Q: The target is large ribosomal subunit protein uL29 from an uncultured Thermomicrobiales bacterium: MNPADLRQMDDAALAEQLTQCHSRWRELRFDDAVGKLTNTSEIRKLRRTIAQVHTILTERRMAAAVAAGETLPRRRREARHAPVHQPRRKRVGSGRT

The starting antibody Fv, numbered sequentially along each chain, is: VH: QVQLQQSRAELARPGASVKMSCKASGYTDPRTMDQWVKQRPGQALEWIGYIVIDYGVAKNNQKFKDKATLTADKSSSTAYMQLSSLTSDDSAVYYCARETYALEYWGQGTTLTVSS VL: DIVLTQSPAILSVTPGDSVSLSCRASQSIFYDLHWYQQRSHESPRLLITYTSLLASGIPSRFSGNGSGTDFTLNINSVETEDFGMYFCQQMTGLPFTFGGGTKLEIK

The predicted pose of the binder on its target:
């Protein structure tokens, strides 16, 4: 799923995408635990999609708060943006199965 | 809905071994892991390990490598945990739990008391 | 091992108060953080999975947020049945460690 497709979804559809990603992630971790895992690159793709969905939902929540007249705390850190690339430390082992 | 029934409370002496059971009933997803958790009185939860009943595949927390042995019987949907070389530190409630996304289904717990 | 630090250890409140419980991880665990409730003499009960997803049958006064290393469980308008222990758990890396717990007690 590319980011443009995700941004066309409403919040209910995005929540369903998140549930589907976690369900698929659970299946892959199970396959790894029993020695059947064949495609580790799919795990990285799922994590990327999960992060993208959370980013979109946060943007919409903040936009809705501004439209309702709330004053949001200013965010100065780039940590609120999803980093594109990080060191190997983010790639944890098969601890989830 | 899944139900996890654990074996009865155990009273044991130091140096002995005990074997606890956790039997699943109701609808079961064959792609599940049964996890074991220790809780000493008034303390936090401690993860022991998991077992995949259908495959007999187990993974232990390194802390419990020489303490806990996880086995299963596929035909009865029962997971087992054997605790060996018991000491007073092994006195606790032991839970089994079945993973869906997280530990959604929990047994009632088996209380182990180790006393001389 | 990934260490989860929960704070505060004890939180004394009156029914109707809104509260937030903290869980901090010693390294990034992505969104792989789960919350459990344990009432006296009961088994733990799953409240929230993957940071923010309510488990089946959990009332909407419970919510969760966070990512990476900092996570929060929110209880809006505490009810009398909410008193007890709350634990977080990570399932990113083996062993699947728990936090030390927060006791929610009546003031």
């Amino acid at each position: 799923m590319n980011p443009a497709d995700l941004r066309q979804m409403d919040d209910a559809a995005l929540a369903e995408q998140l549930t589907q990603c976690h369900s698929r992630w659970r299946e892959l971790r199970f396959d790894d635990a029993v020695g059947k895992l064949t495609n580790t690159s799919e795990i990285r793709k799922l994590r990327r999609t999960i992060a993208q969905v959370h980013t979109i939902l946060t943007e919409r929540r903040m936009a809705a708060a501004v439209a309702a007249g709330e004053t949001l705390p200013r965010r100065r850190r780039e940590a609120r943006h999803a980093p594109v690339h990080q060191p190997r430390r983010k790639r944890v082992g098969s601890g989830r199965t | 809905q899944v139900q996890l029934q654990q074996s009865r409370a155990e009273l044991a002496r130091p140096g002995a071994s005990v074997k606890m059971s956790c039997k699943a009933s109701g609808y079961t997803d064959p792609r599940t892991m049964d996890q074991w958790v220790k809780q000493r009185p008034g303390q936090a939860l401690e993860w022991i390990g998991y077992i995949v009943i259908d495959y007999g595949v187990a993974k232990n927390n390194q802390k419990f490598k020489d303490k806990a042995t996880l086995t299963a019987d596929k035909s009865s949907s029962t997971a087992y945990m054997q605790l060996s070389s018991l000491t007073s530190d092994d006195s606790a409630v032991y839970y089994c739990a079945r993973e869906t996304y997280a530990l959604e289904y929990w047994g009632q717990g088996t209380t182990l008391t180790v006393s001389s | 091992d990934i260490v989860l630090t929960q704070s505060p250890a004890i939180l004394s409140v009156t029914p109707g108060d809104s509260v937030s419980l903290s869980c901090r991880a010693s390294q990034s665990i992505f969104y792989d953080l789960h919350w459990y409730q344990q009432r006296s003499h009961e088994s733990p009960r799953l409240l929230i999975t993957y940071t923010s997803l309510l488990a089946s049958g959990i009332p909407s006064r419970f919510s969760g947020n966070g990512s990476g290393t900092d996570f929060t469980l929110n209880i809006n308008s505490v009810e009398t049945e909410d008193f007890g222990m709350y634990f977080c758990q990570q399932m990113t890396g083996l062993p699947f460690t728990f936090g030390g717990g927060t006791k929610l007690e009546i003031k």

All structures and binding outcomes here are computed predictions, and none has been measured.

What does VH V57→K do?

A: This CDR-H2 valine only grazes target A33, and the swap is predicted to be tolerated. Lysine brushes target A33 and V34 as the pose shifts, suggesting a peripheral position. The starting design remains the incumbent.

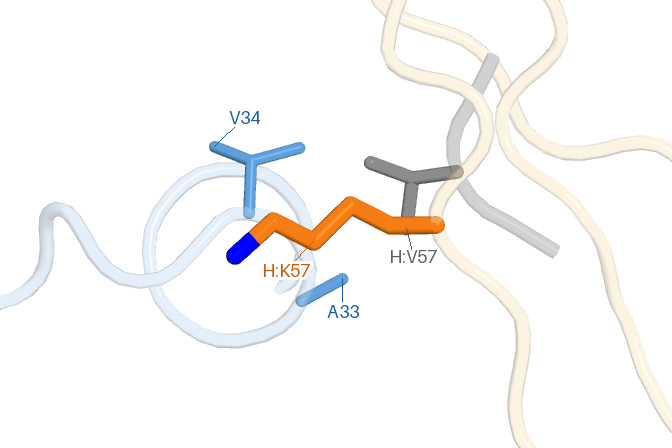
VH V57→K beside target A33 and V34, with the old side chain gray, the new one orange and target residues blue. These views use one predicted model apiece and draw its polar contacts as dashes; the description keeps to bonds found in a majority of the models.

Q: What about VL F30→V?

A: The CDR-L1 phenylalanine rests against target R47 and I50. Replacing it is predicted to be severely damaging. Valine makes no lasting contact, and the pose shifts. It is probably too short to cover the isoleucine and the arginine's hydrocarbon stem as the ring does.

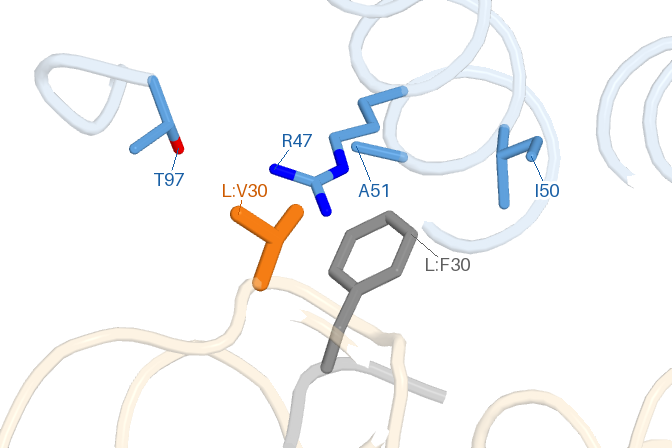
VL F30→V with target R47, I50, A51 and T97.

Q: And VL Q27→F?

A: This CDR-L1 glutamine has no consistent contact with the target, and the swap is predicted to be harmless. Phenylalanine finds no partner either, so the incumbent stays.

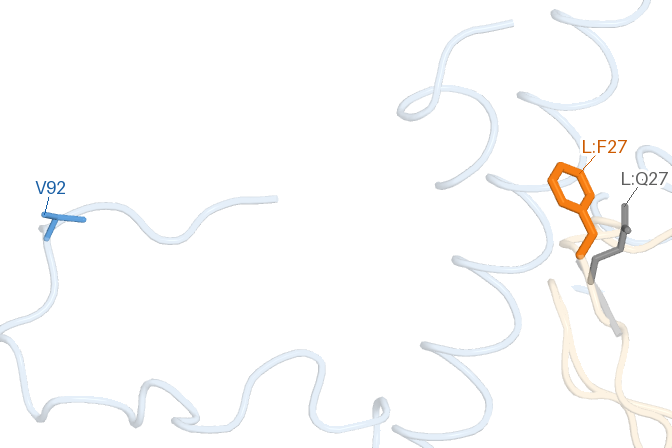
VL Q27→F with target V92.

Q: How does VL F30→T fare?

A: It again removes the ring from target R47 and I50, and is computed to be unfavorable, though less so than valine. Threonine also loses both contacts as the pose shifts. Both results point to a need for reach, but the contacts don't clearly explain why valine costs more.

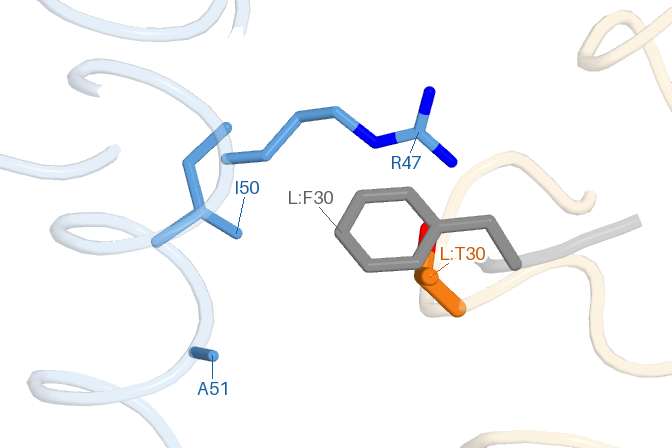
VL F30→T with target R47, I50 and A51.

Q: What happens next door, with VL Y31→S?

A: The tyrosine lies against target I50 and H54. The prediction is that serine is harmful. It keeps H54 and hydrogen-bonds to target H22, but in the shifted pose both it and VL F30 lose I50. A small polar group apparently cannot replace that hydrophobic cover.

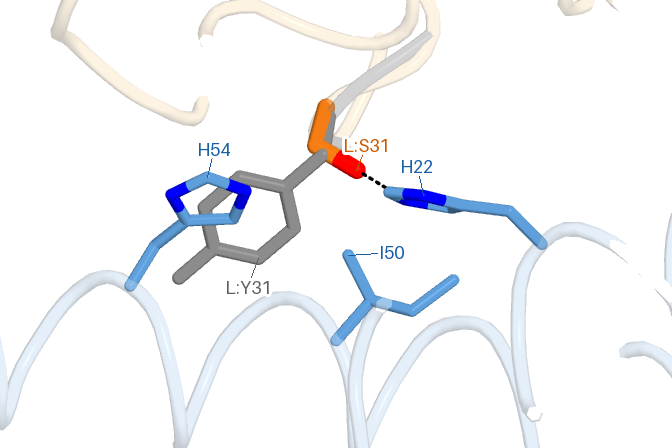
VL Y31→S with target H22, I50 and H54, the old binder overlaid on the new pose.

Q: What does VH T32→M do?

A: This CDR-H1 threonine lightly touches target R26 and F30. Methionine is predicted to be tolerated, without displacing the incumbent. The pose shifts and only the faint R26 contact remains, so the extra length seems to go unused.

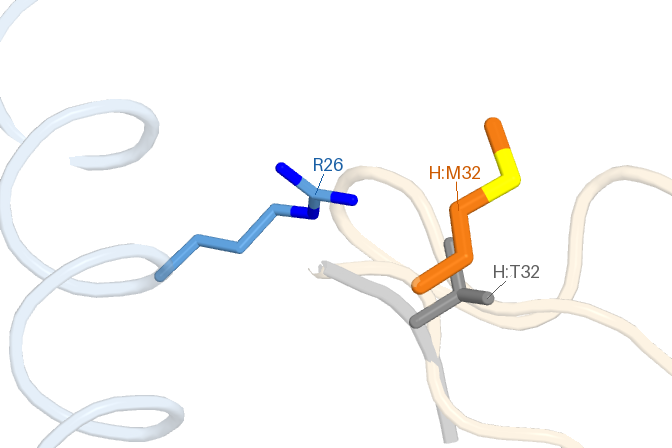
VH T32→M with target R26.

Q: And VH T32→I?

A: Starting from the same light contacts with target R26 and F30, this variant is computed to be neutral too. Isoleucine keeps both despite a shift in pose. The threonine's hydroxyl appears dispensable.

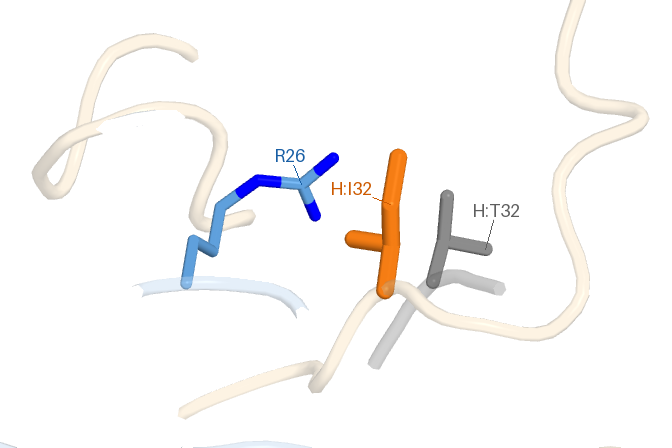
VH T32→I with target R26.

Q: What about VH Y101→M?

A: The CDR-H3 tyrosine sits against target H22 and S23. This swap is predicted to be advantageous, and the variant becomes the incumbent. Methionine packs against target T19 and H22, while the salt bridge to target R26 passes from VH D29 to VH E99. A flexible side chain may follow this helix surface better than a rigid ring.

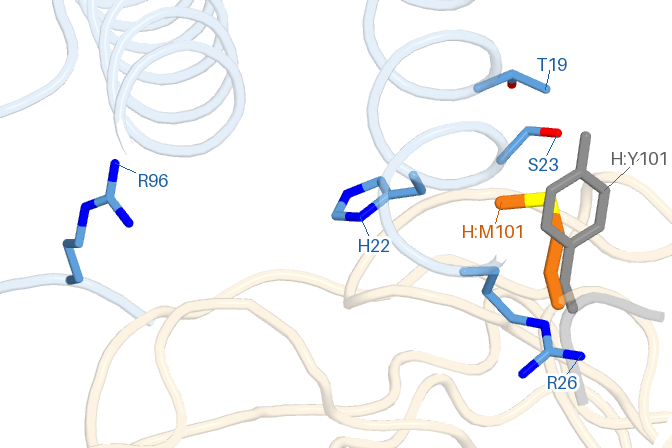
VH Y101→M with target T19, H22, S23, R26 and R96.

Q: How does VL D32→E fare?

A: In the incumbent, this CDR-L1 aspartate forms a salt bridge with target R29. Lengthening it is predicted to be damaging. Glutamate instead packs against target W25 and hydrogen-bonds to it. The pose shifts, VL F30 loses its own contact with W25, and VH M101 leaves target T19. The extra carbon may disturb the fit around the tryptophan.

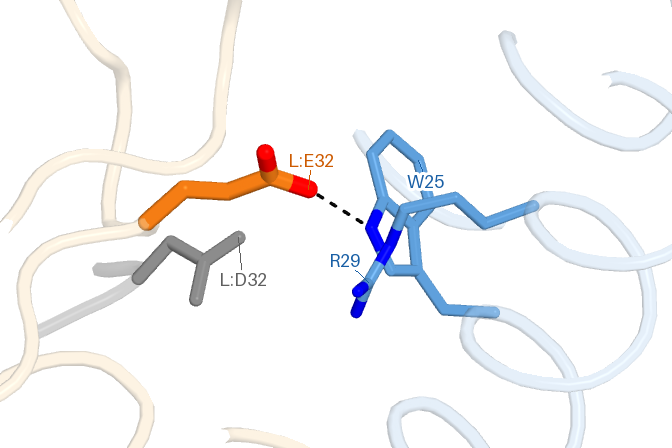
VL D32→E with target W25 and R29.

Q: And VH P30→T?

A: The CDR-H1 proline just brushes target F30, and the swap is computed to be neutral, so it is not kept. Threonine brushes the same ring. Elsewhere, VH E99 switches from target R26 to R29 and VL D32 loses its salt bridge, suggesting that these pairings can be traded at little cost.

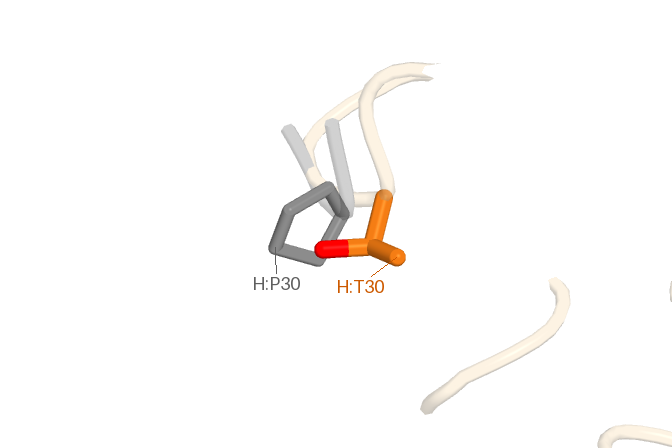
VH P30→T, with no target residue near enough to draw.

Q: What does VL L53→V do?

A: This CDR-L2 leucine packs against target L18. Shortening it is predicted to be harmless, and the incumbent stands. Valine gives up L18 and only skims target H22. The leucine contact seems nonessential, though new contacts elsewhere, such as VH M101 with target S23, may compensate.

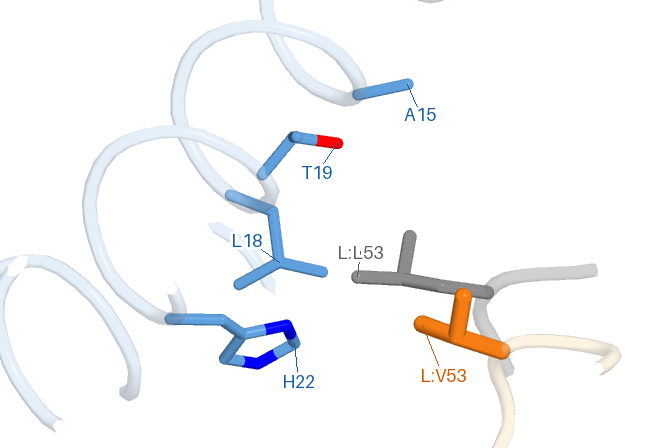
VL L53→V with target A15, L18, T19 and H22.

Q: What about VH M33→F?

A: The CDR-H1 methionine lies against target F30. Phenylalanine is predicted to be helpful, and joins VH M101 in a new incumbent. Its ring contacts target R29, F30 and A33, and the pose shifts so that VH E99 pairs with R29 in place of VL D32. Broader nonpolar packing is the likely benefit, even with VH R31 now close to the like charge of target K36.

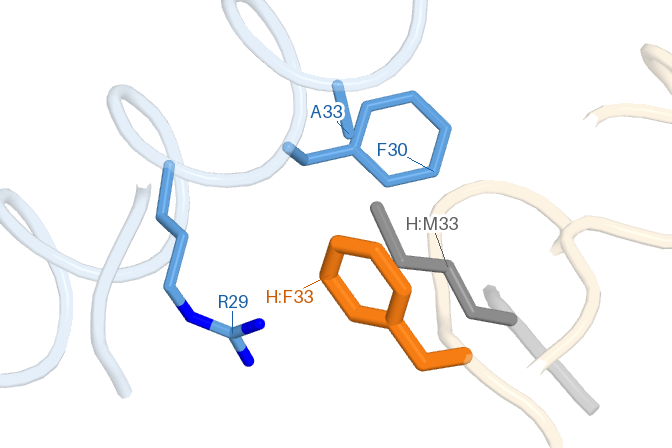
VH M33→F with target R29, F30 and A33.

Q: How does VL D32→E fare in this background?

A: The aspartate now only grazes target R96 and T97. Once again the swap is computed to be unfavorable. Glutamate gains a salt bridge to target R47, yet presses against target W25 and shifts the pose as before. Since the aspartate has no salt bridge to lose here, added length beside W25 is the likelier problem in both variants.

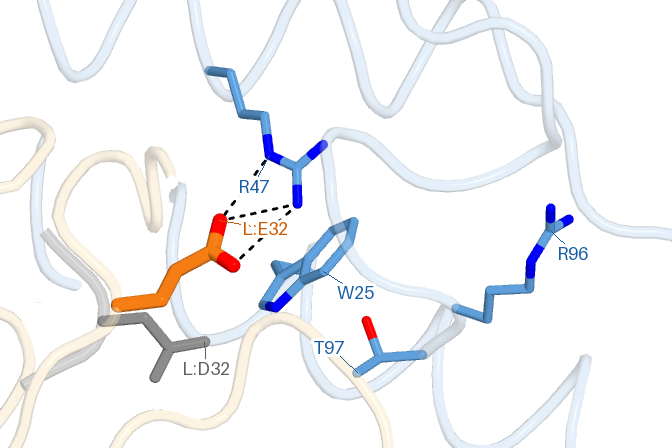
VL D32→E with target W25, R47, R96 and T97.

Q: And VL S52→V?

A: This CDR-L2 serine has faint contacts with target L18 and H54. Valine is predicted to be tolerated, leaving the incumbent in place. It packs against H54, and the shifted pose brings VL N65 against target R61. The contacts don't explain why this added packing brings no gain.

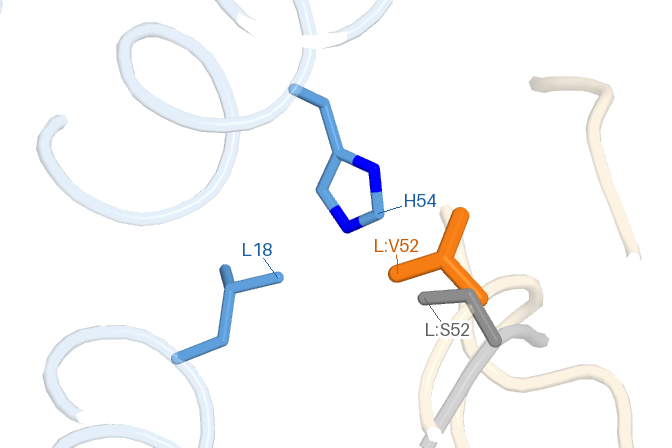
VL S52→V with target L18 and H54.

Q: What happens with VL L53→W?

A: The leucine rests on target L18, and the swap is predicted to be very harmful. Tryptophan contacts target L18 and L57, but the antibody takes up a different pose. As the smaller valine is tolerated, the bulky indole probably cannot fit the incumbent's arrangement.

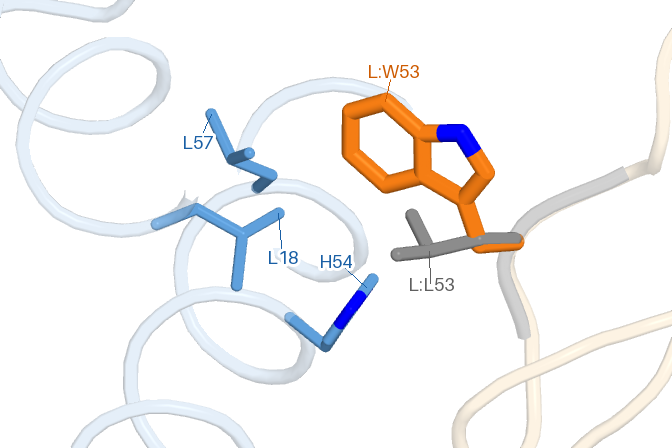
VL L53→W with target L18, H54 and L57, the old binder overlaid on the new pose.

Q: What about VL G93→D?

A: This CDR-L3 glycine makes only a marginal contact with target R96. The computed effect is neutral, and the swap is not kept. Aspartate forms no stable contact, so an acid near an arginine does not guarantee a salt bridge.

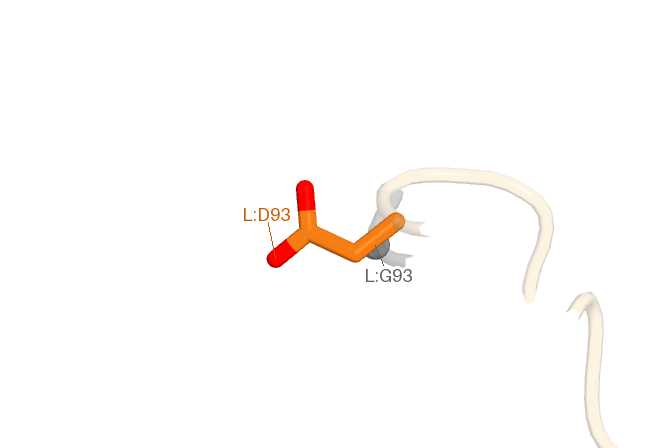
VL G93→D, with no target residue close enough to show.

Q: And VH E99→D?

A: The CDR-H3 glutamate forms a salt bridge with target R29. Aspartate is predicted to be harmless, and the incumbent is unchanged. The shorter acid pairs with target R26 and makes a backbone hydrogen bond there, while VH F33 loses touch with R29. Either arginine seems an adequate partner.

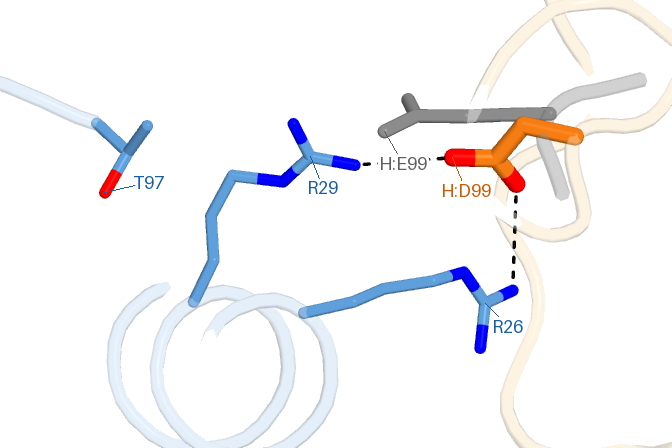
VH E99→D with target R26, R29 and T97.

Q: What does VL T92→E do?

A: The CDR-L3 threonine skims target R96. This variant is predicted to be tolerated but does not replace the incumbent. Glutamate forms a salt bridge with target R47, while the pose shifts and VL F30 loses target W25. The gain and loss may cancel.

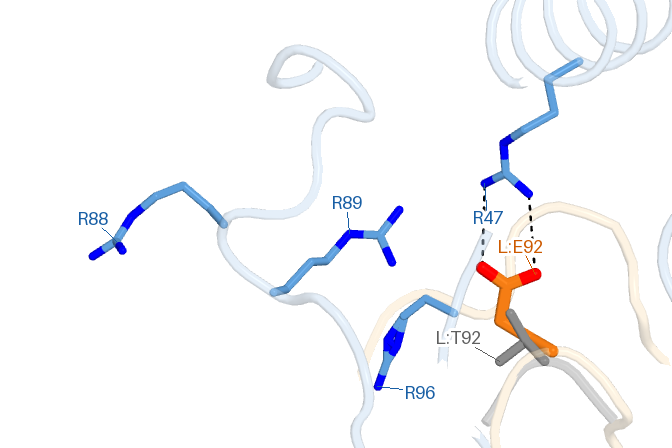
VL T92→E with target R47, R88, R89 and R96.

Q: Which design is best overall?

A: The one carrying VH Y101→M + VH M33→F. It is computed to be far more favorable than the start, with a confidently predicted interface. Its sequence is: VH: QVQLQQSRAELARPGASVKMSCKASGYTDPRTFDQWVKQRPGQALEWIGYIVIDYGVAKNNQKFKDKATLTADKSSSTAYMQLSSLTSDDSAVYYCARETMALEYWGQGTTLTVSS VL: DIVLTQSPAILSVTPGDSVSLSCRASQSIFYDLHWYQQRSHESPRLLITYTSLLASGIPSRFSGNGSGTDFTLNINSVETEDFGMYFCQQMTGLPFTFGGGTKLEIK

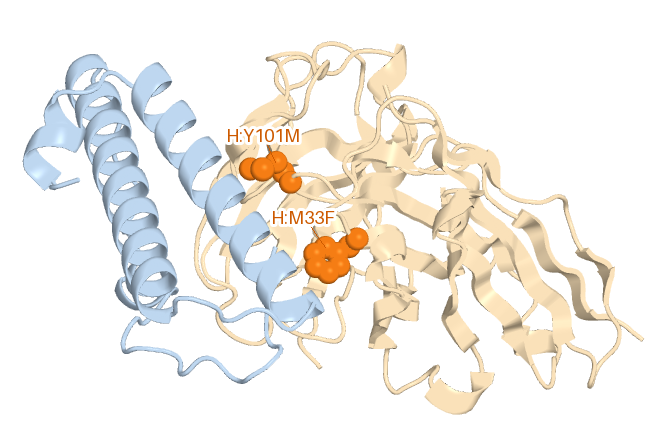
The whole final complex, with the target pale blue, the binder pale orange and side chains that differ from the start as orange spheres.

Q: What does this target want from a binder?

A: The predictions favor broad nonpolar packing along its helices. That means aromatic rings at VL 30 and VL 31 covering target W25, R47, I50 and H54, phenylalanine at VH 33 against target R29, F30 and A33, and flexible methionine at VH 101 along target T19, H22 and S23. VH V52 and Y55 also cover target F30, though no variant tests them. At VH 99, either acid suits the target's R26 and R29.

The predictions argue against small side chains at VL 30 or VL 31, lengthening VL D32 to glutamate, and tryptophan at VL 53, where leucine or valine serves. Swaps at lightly contacting positions are mostly neutral, and a new salt bridge to target R47 brings no predicted gain in either variant that forms one.